An aspartate sat on one helix of the target, a negative charge with a leucine, an isoleucine and a methionine for close neighbours. The target was a DUF2312 domain-containing protein from Hyphomicrobiales, possibly just one domain of it, and the binder was an antibody Fv.

The target sequence was: MDKTTLLTLFTEARRRAEAGDLDIMAQYEIIRELEKQGLPSEKARAILARLIEAQDIDLAEMERLLDVMDQG

The starting Fv was: VH: EVQLQESGPSLVKPSQTLSLTCSVTGVSITGHINNWIRKFPGNKFEYMGYIVLGRSTNYNPSLKSRISFTRDTSKNQFYLKLNSVTTEDTATYYCAIGPLTIWGAGTTVTVSS VL: DVVMTQSPVSLPVSLGDQASISCRSSQSLLDSDGDNYLHWFLQKPGQSPKLLIYKASIRLSGVPDRFSGSGSGTDFTFKISRVEAEDLGVYFCFQTVQRYYTFGGGTKLEIK

Computed backbone of the complex, before any changes:
Amino acid sequence: MDKTTLLTLFTEARRRAEAGDLDIMAQYEIIRELEKQGLPSEKARAILARLIEAQDIDLAEMERLLDVMDQG
Amino acid sequence: EVQLQESGPSLVKPSQTLSLTCSVTGVSITGHINNWIRKFPGNKFEYMGYIVLGRSTNYNPSLKSRISFTRDTSKNQFYLKLNSVTTEDTATYYCAIGPLTIWGAGTTVTVSS
Amino acid sequence: DVVMTQSPVSLPVSLGDQASISCRSSQSLLDSDGDNYLHWFLQKPGQSPKLLIYKASIRLSGVPDRFSGSGSGTDFTFKISRVEAEDLGVYFCFQTVQRYYTFGGGTKLEIK
Repeated sequence: MDKTTLLTLFTEARRRAEAGDLDIMAQYEIIRELEKQGLPSEKARAILARLIEAQDIDLAEMERLLDVMDQG
Repeated sequence: EVQLQESGPSLVKPSQTLSLTCSVTGVSITGHINNWIRKFPGNKFEYMGYIVLGRSTNYNPSLKSRISFTRDTSKNQFYLKLNSVTTEDTATYYCAIGPLTIWGAGTTVTVSS
Repeated sequence: DVVMTQSPVSLPVSLGDQASISCRSSQSLLDSDGDNYLHWFLQKPGQSPKLLIYKASIRLSGVPDRFSGSGSGTDFTFKISRVEAEDLGVYFCFQTVQRYYTFGGGTKLEIK
């Protein structure tokens, strides 16, 4: 795989991980507000779990691509 | 809520290794990019790099020969080591997660004889 | 490296004024996905930096609507429609179009 393709794939994974980071932080805020008001939060926490699973995939792809790119 | 706190020595002698800890509460570090940034006098920020997952790191090329990041997910902490420091490494050091979404308050490190 | 230049360095205002801050980059921050990877944060004295605007124009949750960002490519603007006392501090732009992020030099917002 050439260096331009590796950089493109890495950038795409980084974009998804950055977006996932923001989504997770926003979901924590939703949960915090629900729990502060004594409202049920189970559905919001299920959404958080799915966001974390997606994030783990994207971070793993970033890791894999960083390793390949930095081997030269 | 989500909080990051830097800890470590405030004074380090030249040629020594600077070791810093970022302690994170309110969120797991494993779901985020874990970053180090420093701020020099005069409001000049320098991105030092990040670690993802266990060992994969993205270091600023200017620091690559002297810097290493590690983490301990069981303590929800990530770490910076900067070897062979000089007075030019005097700065306030920050940790952050994500695309610099949440930062710690910073810890000031002075490198002096 | 992508050089980020902010102006002005210092911006004295009266409460209730509009404030406008410029950030320029030496390279385009527009990515192939159509988004500009230019962001804004505030550091108040003695406090942690706080991200305000992501991808040129997206306000983060909890950021008042008096804060806005605009621009594309190499020229970006951050605005506060009506400055409040709590807005004092130093505003920075930074870019994540490259894997090695770079920062503007800051704009100090201060009450005259």

Every structure and every change in binding you will meet here was computed, and none was measured. HC and LC mark the binder's heavy and light chains, each numbered sequentially. Each round was built on, and compared with, the parent, meaning the best design up to that point.

We began with LC p.Tyr54Arg, and the predicted verdict on binding was steady. This framework tyrosine had hydrogen-bonded to target Glu18 and rested against Leu22. Arginine kept the leucine contact but formed no salt bridge with the glutamate, so an opposite charge nearby brought no evident benefit.

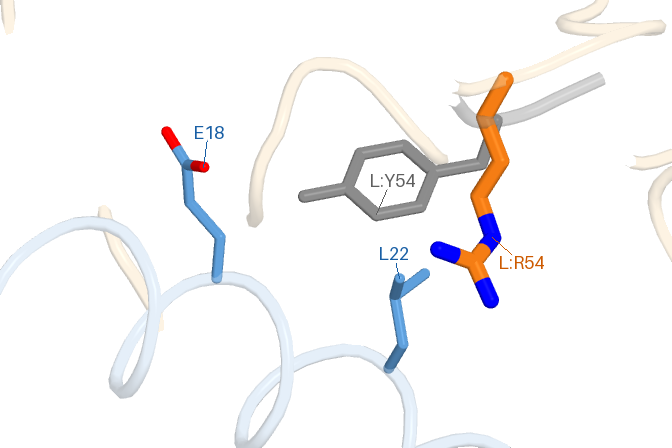
LC p.Tyr54Arg beside target Glu18 and Leu22, with the old side chain gray, the new one orange and the target's residues blue. Each close-up shows one of several predicted models, with close polar atoms joined by dashes; the text counts only contacts that most of the models share.

The HC p.His32Val variant's predicted affinity probably stayed level with the parent's. In CDR-H1, histidine had hydrogen-bonded to target Asp21 and lain against that residue, Ile24 and Met25. The shorter valine reached only Asp21, and HC Val2 and Ile102 also let go of Met25. The contacts did not explain why so much could be lost so cheaply.

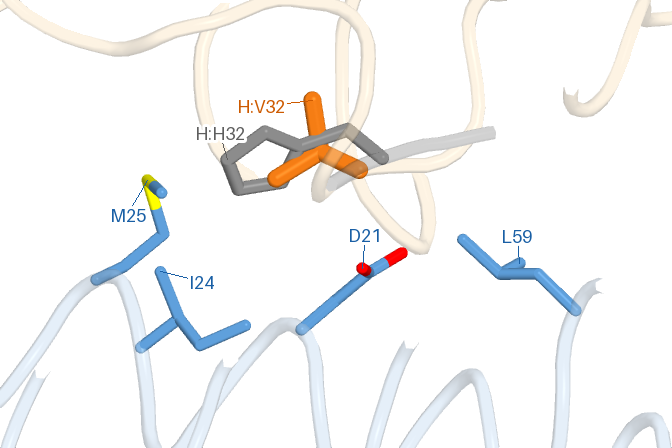
HC p.His32Val with target Asp21, Ile24, Met25 and Leu59.

Next came LC p.Tyr101Asn, and predicted binding held. The CDR-L3 tyrosine had hydrogen-bonded to target Glu18, whereas asparagine merely grazed Arg14. That hydrogen bond appeared dispensable.

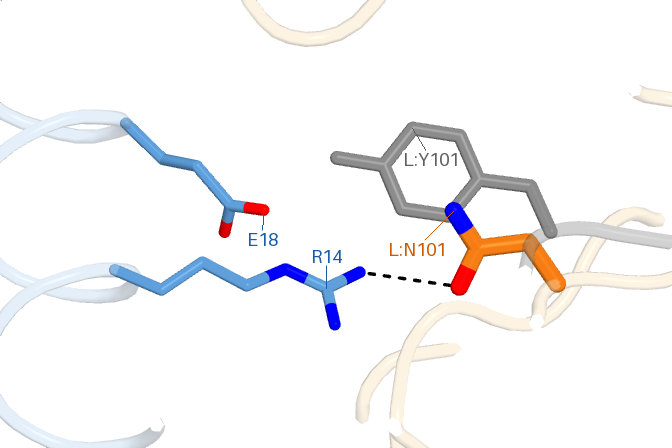
LC p.Tyr101Asn with target Arg14 and Glu18.

The modelled complex suggested that LC p.Tyr54Phe left binding unchanged. Removing just the hydroxyl removed the hydrogen bond to target Glu18, while the ring stayed on Leu22. Tyrosine, arginine and phenylalanine all touched that leucine, so any contribution from this position was plausibly nonpolar.

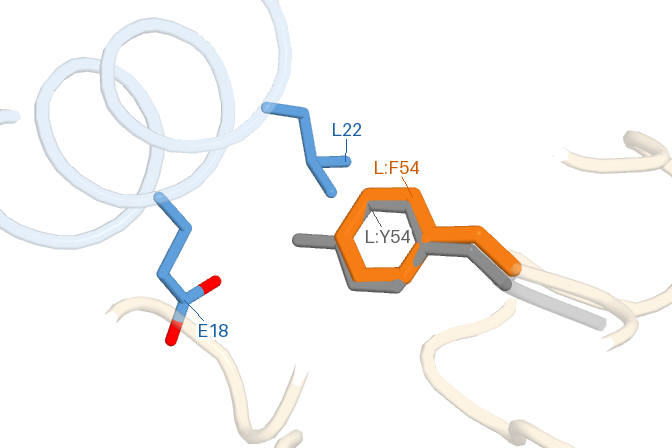
LC p.Tyr54Phe with target Glu18 and Leu22.

With LC p.Tyr101Glu, the predicted association was about as strong as the parent's. Glutamate gave up the hydrogen bond to target Glu18 and instead lay against Arg14, forming a salt bridge. Charged groups pay to shed water when they pair, which may be why this attractive-looking exchange gained nothing.

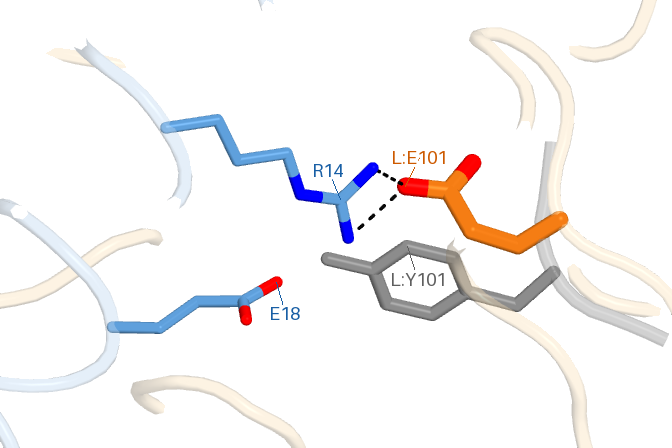
LC p.Tyr101Glu with target Arg14 and Glu18.

For HC p.Ser56Glu, the computed verdict was again steady. The CDR-H2 serine had hydrogen-bonded to target Glu63 and Asp67. Glutamate lost those bonds and rested against Glu63, Leu66 and Asp67, bringing its own negative charge close to the aspartate. The added surface contact may have offset the repulsion, or the position may simply have mattered little.

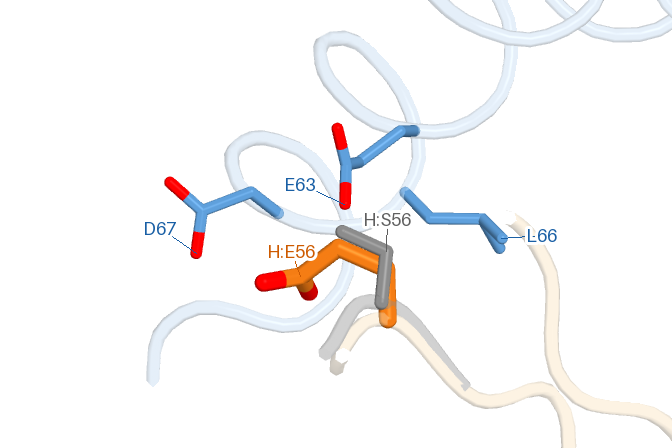
HC p.Ser56Glu with target Glu63, Leu66 and Asp67.

Carrying both LC p.Ser61Asn and LC p.Tyr101Phe, the next variant probably matched the parent in predicted affinity. LC Ser61, in CDR-L2, had no consistent target contact, and asparagine only brushed Ala26. Phenylalanine at LC 101 lost the hydrogen bond to target Glu18 and lay just within reach of it and Arg14. This agreed with the tolerance already seen there.

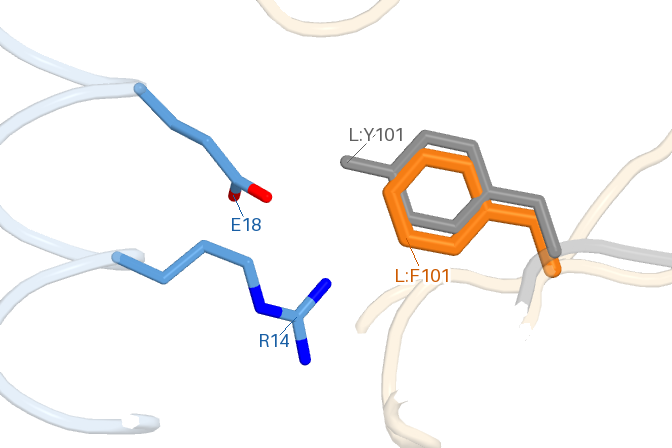
LC p.Tyr101Phe with target Arg14 and Glu18.

Then came HC p.Ile33Asn together with LC p.Tyr54Lys, and predicted binding worsened. The CDR-H1 isoleucine had leaned on target Met62 while its backbone hydrogen-bonded to Asp21. Asparagine lost that bond and made only glancing contact with Leu59 and Met62. The lysine, like the other replacements at LC 54, kept target Leu22 and lost Glu18.

Since those replacements had been tolerated, I suspected the polar asparagine, a poor partner for methionine. Neither substitution was tried alone, however, so this remained an inference. The starting design was still the parent.

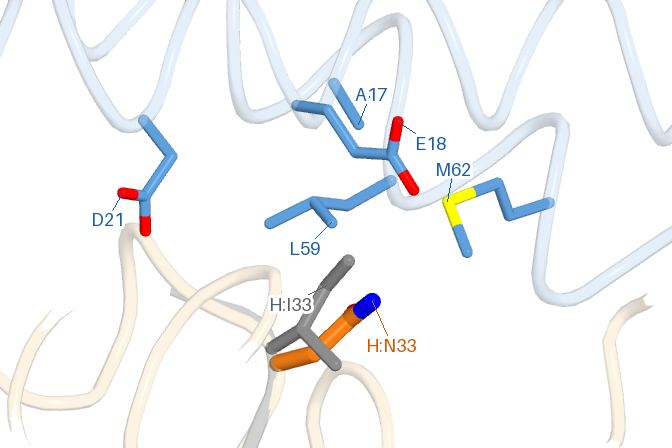
HC p.Ile33Asn with target Ala17, Glu18, Asp21, Leu59 and Met62.

In the modelled complex, LC p.Arg99Thr made no real difference to binding. This CDR-L3 arginine had lain on target Phe10 and formed a salt bridge with Asp70, while threonine scarcely reached Phe10 and Arg14. Meanwhile CDR-H2 changed partners. HC Arg55 paired with target Asp67 and Asp70, HC Thr57 met Leu66, and HC Val52 and Ser56 released Glu63. One arginine may have covered for the other.

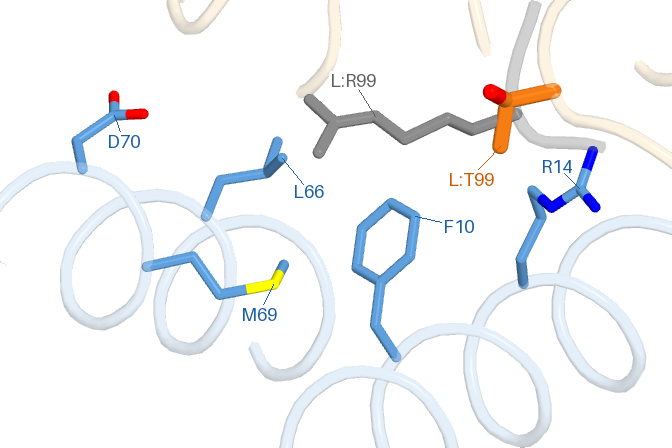
LC p.Arg99Thr with target Phe10, Arg14, Leu66, Met69 and Asp70.

The HC p.Ser56Thr variant was predicted to hold the target as firmly as the parent did. Threonine preserved the hydrogen bonds to target Glu63 and Asp67 and added contact with Leu66, as might be expected from an extra methyl group. That was apparently too little to matter.

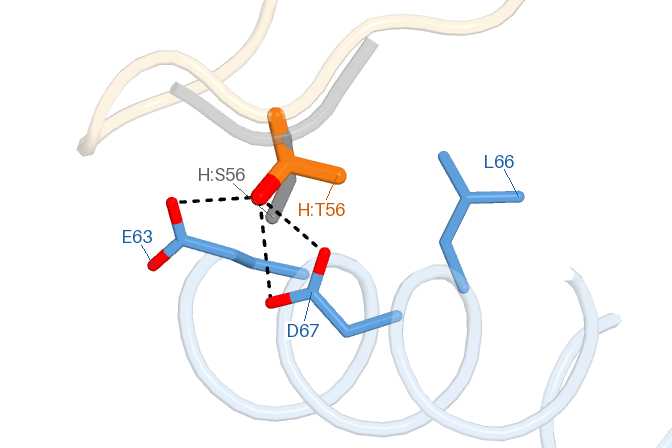
HC p.Ser56Thr with target Glu63, Leu66 and Asp67.

For HC p.Leu53Gly, the verdict was improved predicted binding. The CDR-H2 leucine had rested on target Leu59, Ala60 and Glu63, and glycine retained only a faint touch on Glu63. But the backbone of neighbouring HC Gly54 now hydrogen-bonded to that glutamate, while HC Ser56 lost its bond to it. Farther away, HC Thr101 gained a hydrogen bond to target Asp21.

How could less side chain help? Glycine removes bulk and permits backbone angles that leucine disfavours, so the loop may have settled more comfortably against the helix. This variant became the parent.

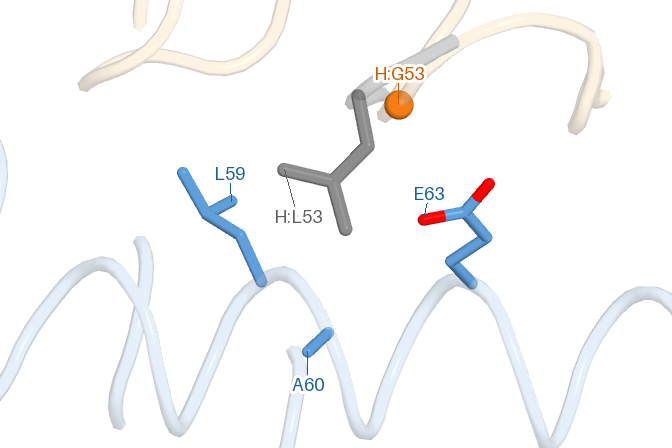
HC p.Leu53Gly with target Leu59, Ala60 and Glu63.

The predicted affinity of the HC p.Gly31His variant probably rose above that of its parent. In CDR-H1, glycine had offered only a backbone hydrogen bond to target Gln55. Histidine kept it, settled against Ile52 and hydrogen-bonded to Asp56. A ring with polar nitrogens seemed well suited to a spot where a hydrophobic residue lay near an acid. The substitution joined HC p.Leu53Gly in the parent.

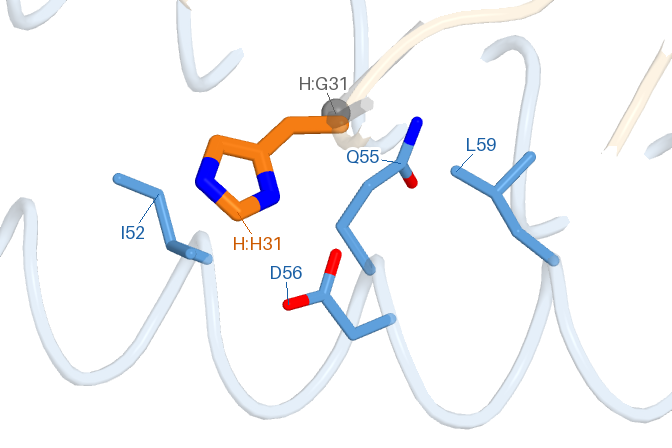
HC p.Gly31His with target Ile52, Gln55, Asp56 and Leu59.

We turned to LC p.Thr96Gln, and computed binding held. This CDR-L3 position hydrogen-bonded to target Arg14 and Arg15 through its backbone, which glutamine could do equally well. Around it, LC Tyr101 switched from target Glu18 to Arg14, LC Tyr54 also released Glu18, and LC Arg99 left Phe10. The parent stayed as it was.

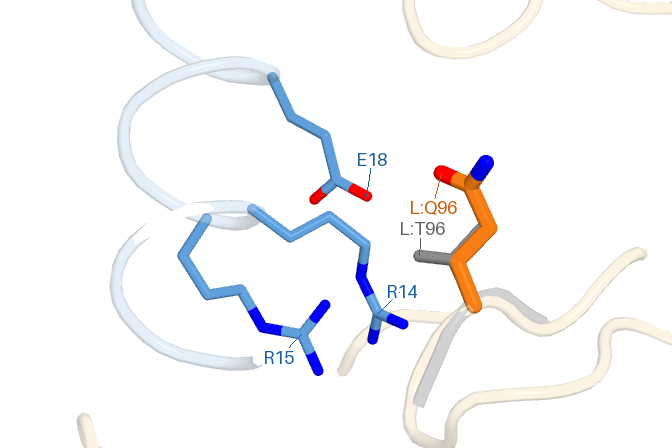
LC p.Thr96Gln with target Arg14, Arg15 and Glu18.

The modelled complex suggested that HC p.His32Phe with HC p.Ser56Gly tightened binding. Phenylalanine surrendered histidine's hydrogen bond to target Asp21 but lay against Asp21, Ile24 and Met25, a largely nonpolar patch that should suit an aromatic ring. Glycine gave up serine's hydrogen bonds to target Asp67 and the Glu63 backbone, and only skimmed Glu63 and Leu66.

HC Ile33 also gained contact with target Ala17 and Glu18 and recovered its backbone bond to Asp21, which had lapsed in the parent. HC Pro99 withdrew from target Glu18, Asp21 and Leu22. Better ring packing and a freer CDR-H2 were both plausible causes, but neither substitution was isolated. Both were carried forward.

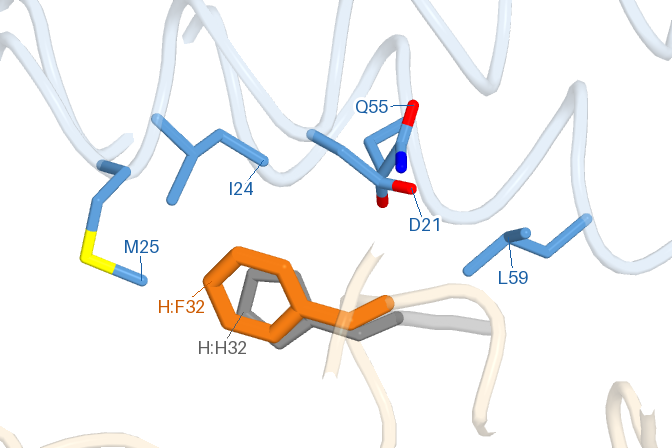
HC p.His32Phe with target Asp21, Ile24, Met25, Gln55 and Leu59.

In the LC p.Thr96Tyr variant, the predicted grip on the target was weaker than the parent's. Locally things looked fine, since tyrosine kept the backbone hydrogen bond to target Arg14 and added packing against it. Yet HC Ile33 lost target Ala17, Glu18 and its bond to Asp21, while HC Pro99 returned to Glu18 and Asp21 and HC Ile102 touched Met25. Glutamine had been tolerated in an earlier parent, so perhaps this bulky, rigid ring disturbed the seating of the heavy chain. The substitution was dropped.

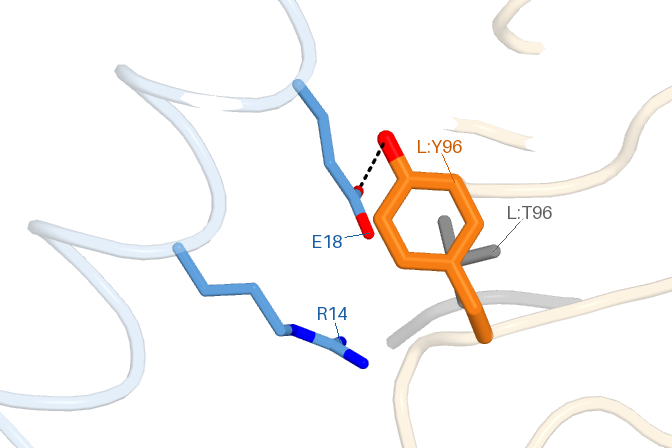
LC p.Thr96Tyr with target Arg14 and Glu18.

The best design overall therefore carried HC p.Gly31His, p.His32Phe, p.Leu53Gly and p.Ser56Gly, with the light chain unchanged. It was predicted to bind far better than the starting Fv, through a confidently modelled interface.

Its sequence was: VH: EVQLQESGPSLVKPSQTLSLTCSVTGVSITHFINNWIRKFPGNKFEYMGYIVGGRGTNYNPSLKSRISFTRDTSKNQFYLKLNSVTTEDTATYYCAIGPLTIWGAGTTVTVSS VL: DVVMTQSPVSLPVSLGDQASISCRSSQSLLDSDGDNYLHWFLQKPGQSPKLLIYKASIRLSGVPDRFSGSGSGTDFTFKISRVEAEDLGVYFCFQTVQRYYTFGGGTKLEIK

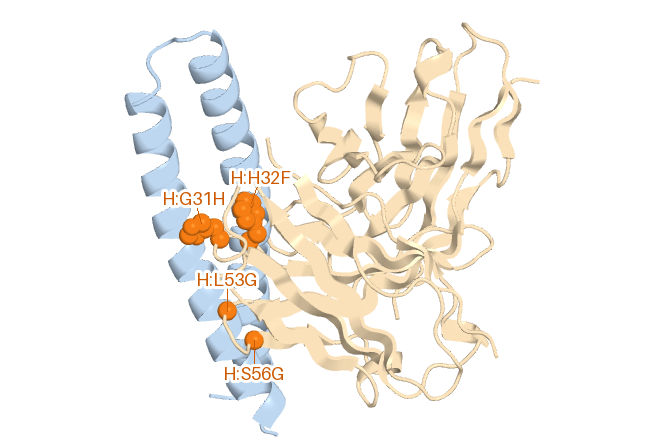
The whole final complex, with the target pale blue, the binder pale orange and the side chains that differ from the start as orange spheres.

So what did this target want? The predictions favoured a CDR-H1 with histidine at HC 31, able both to pack on target Ile52 and to hydrogen-bond to Asp56. They favoured keeping the hydrophobic isoleucine at HC 33, with its side chain on target Met62 and its backbone bonded to Asp21. Phenylalanine at HC 32, over target Ile24 and Met25, was favoured in combination with glycine at HC 56. In CDR-H2 they preferred glycine at HC 53, with the neighbouring backbone meeting target Glu63, while HC Tyr50 and Val52 covered Met62.

The light chain held target Arg14 through the CDR-L3 backbone and Arg15 through LC Asp31, although that salt bridge was never tested. LC 54 and 101 accepted varied side chains, and new charges there or at HC 56 brought no predicted gain. The things to avoid were a bulky aromatic at LC 96 and, less certainly, a polar residue at HC 33, at least alongside lysine at LC 54.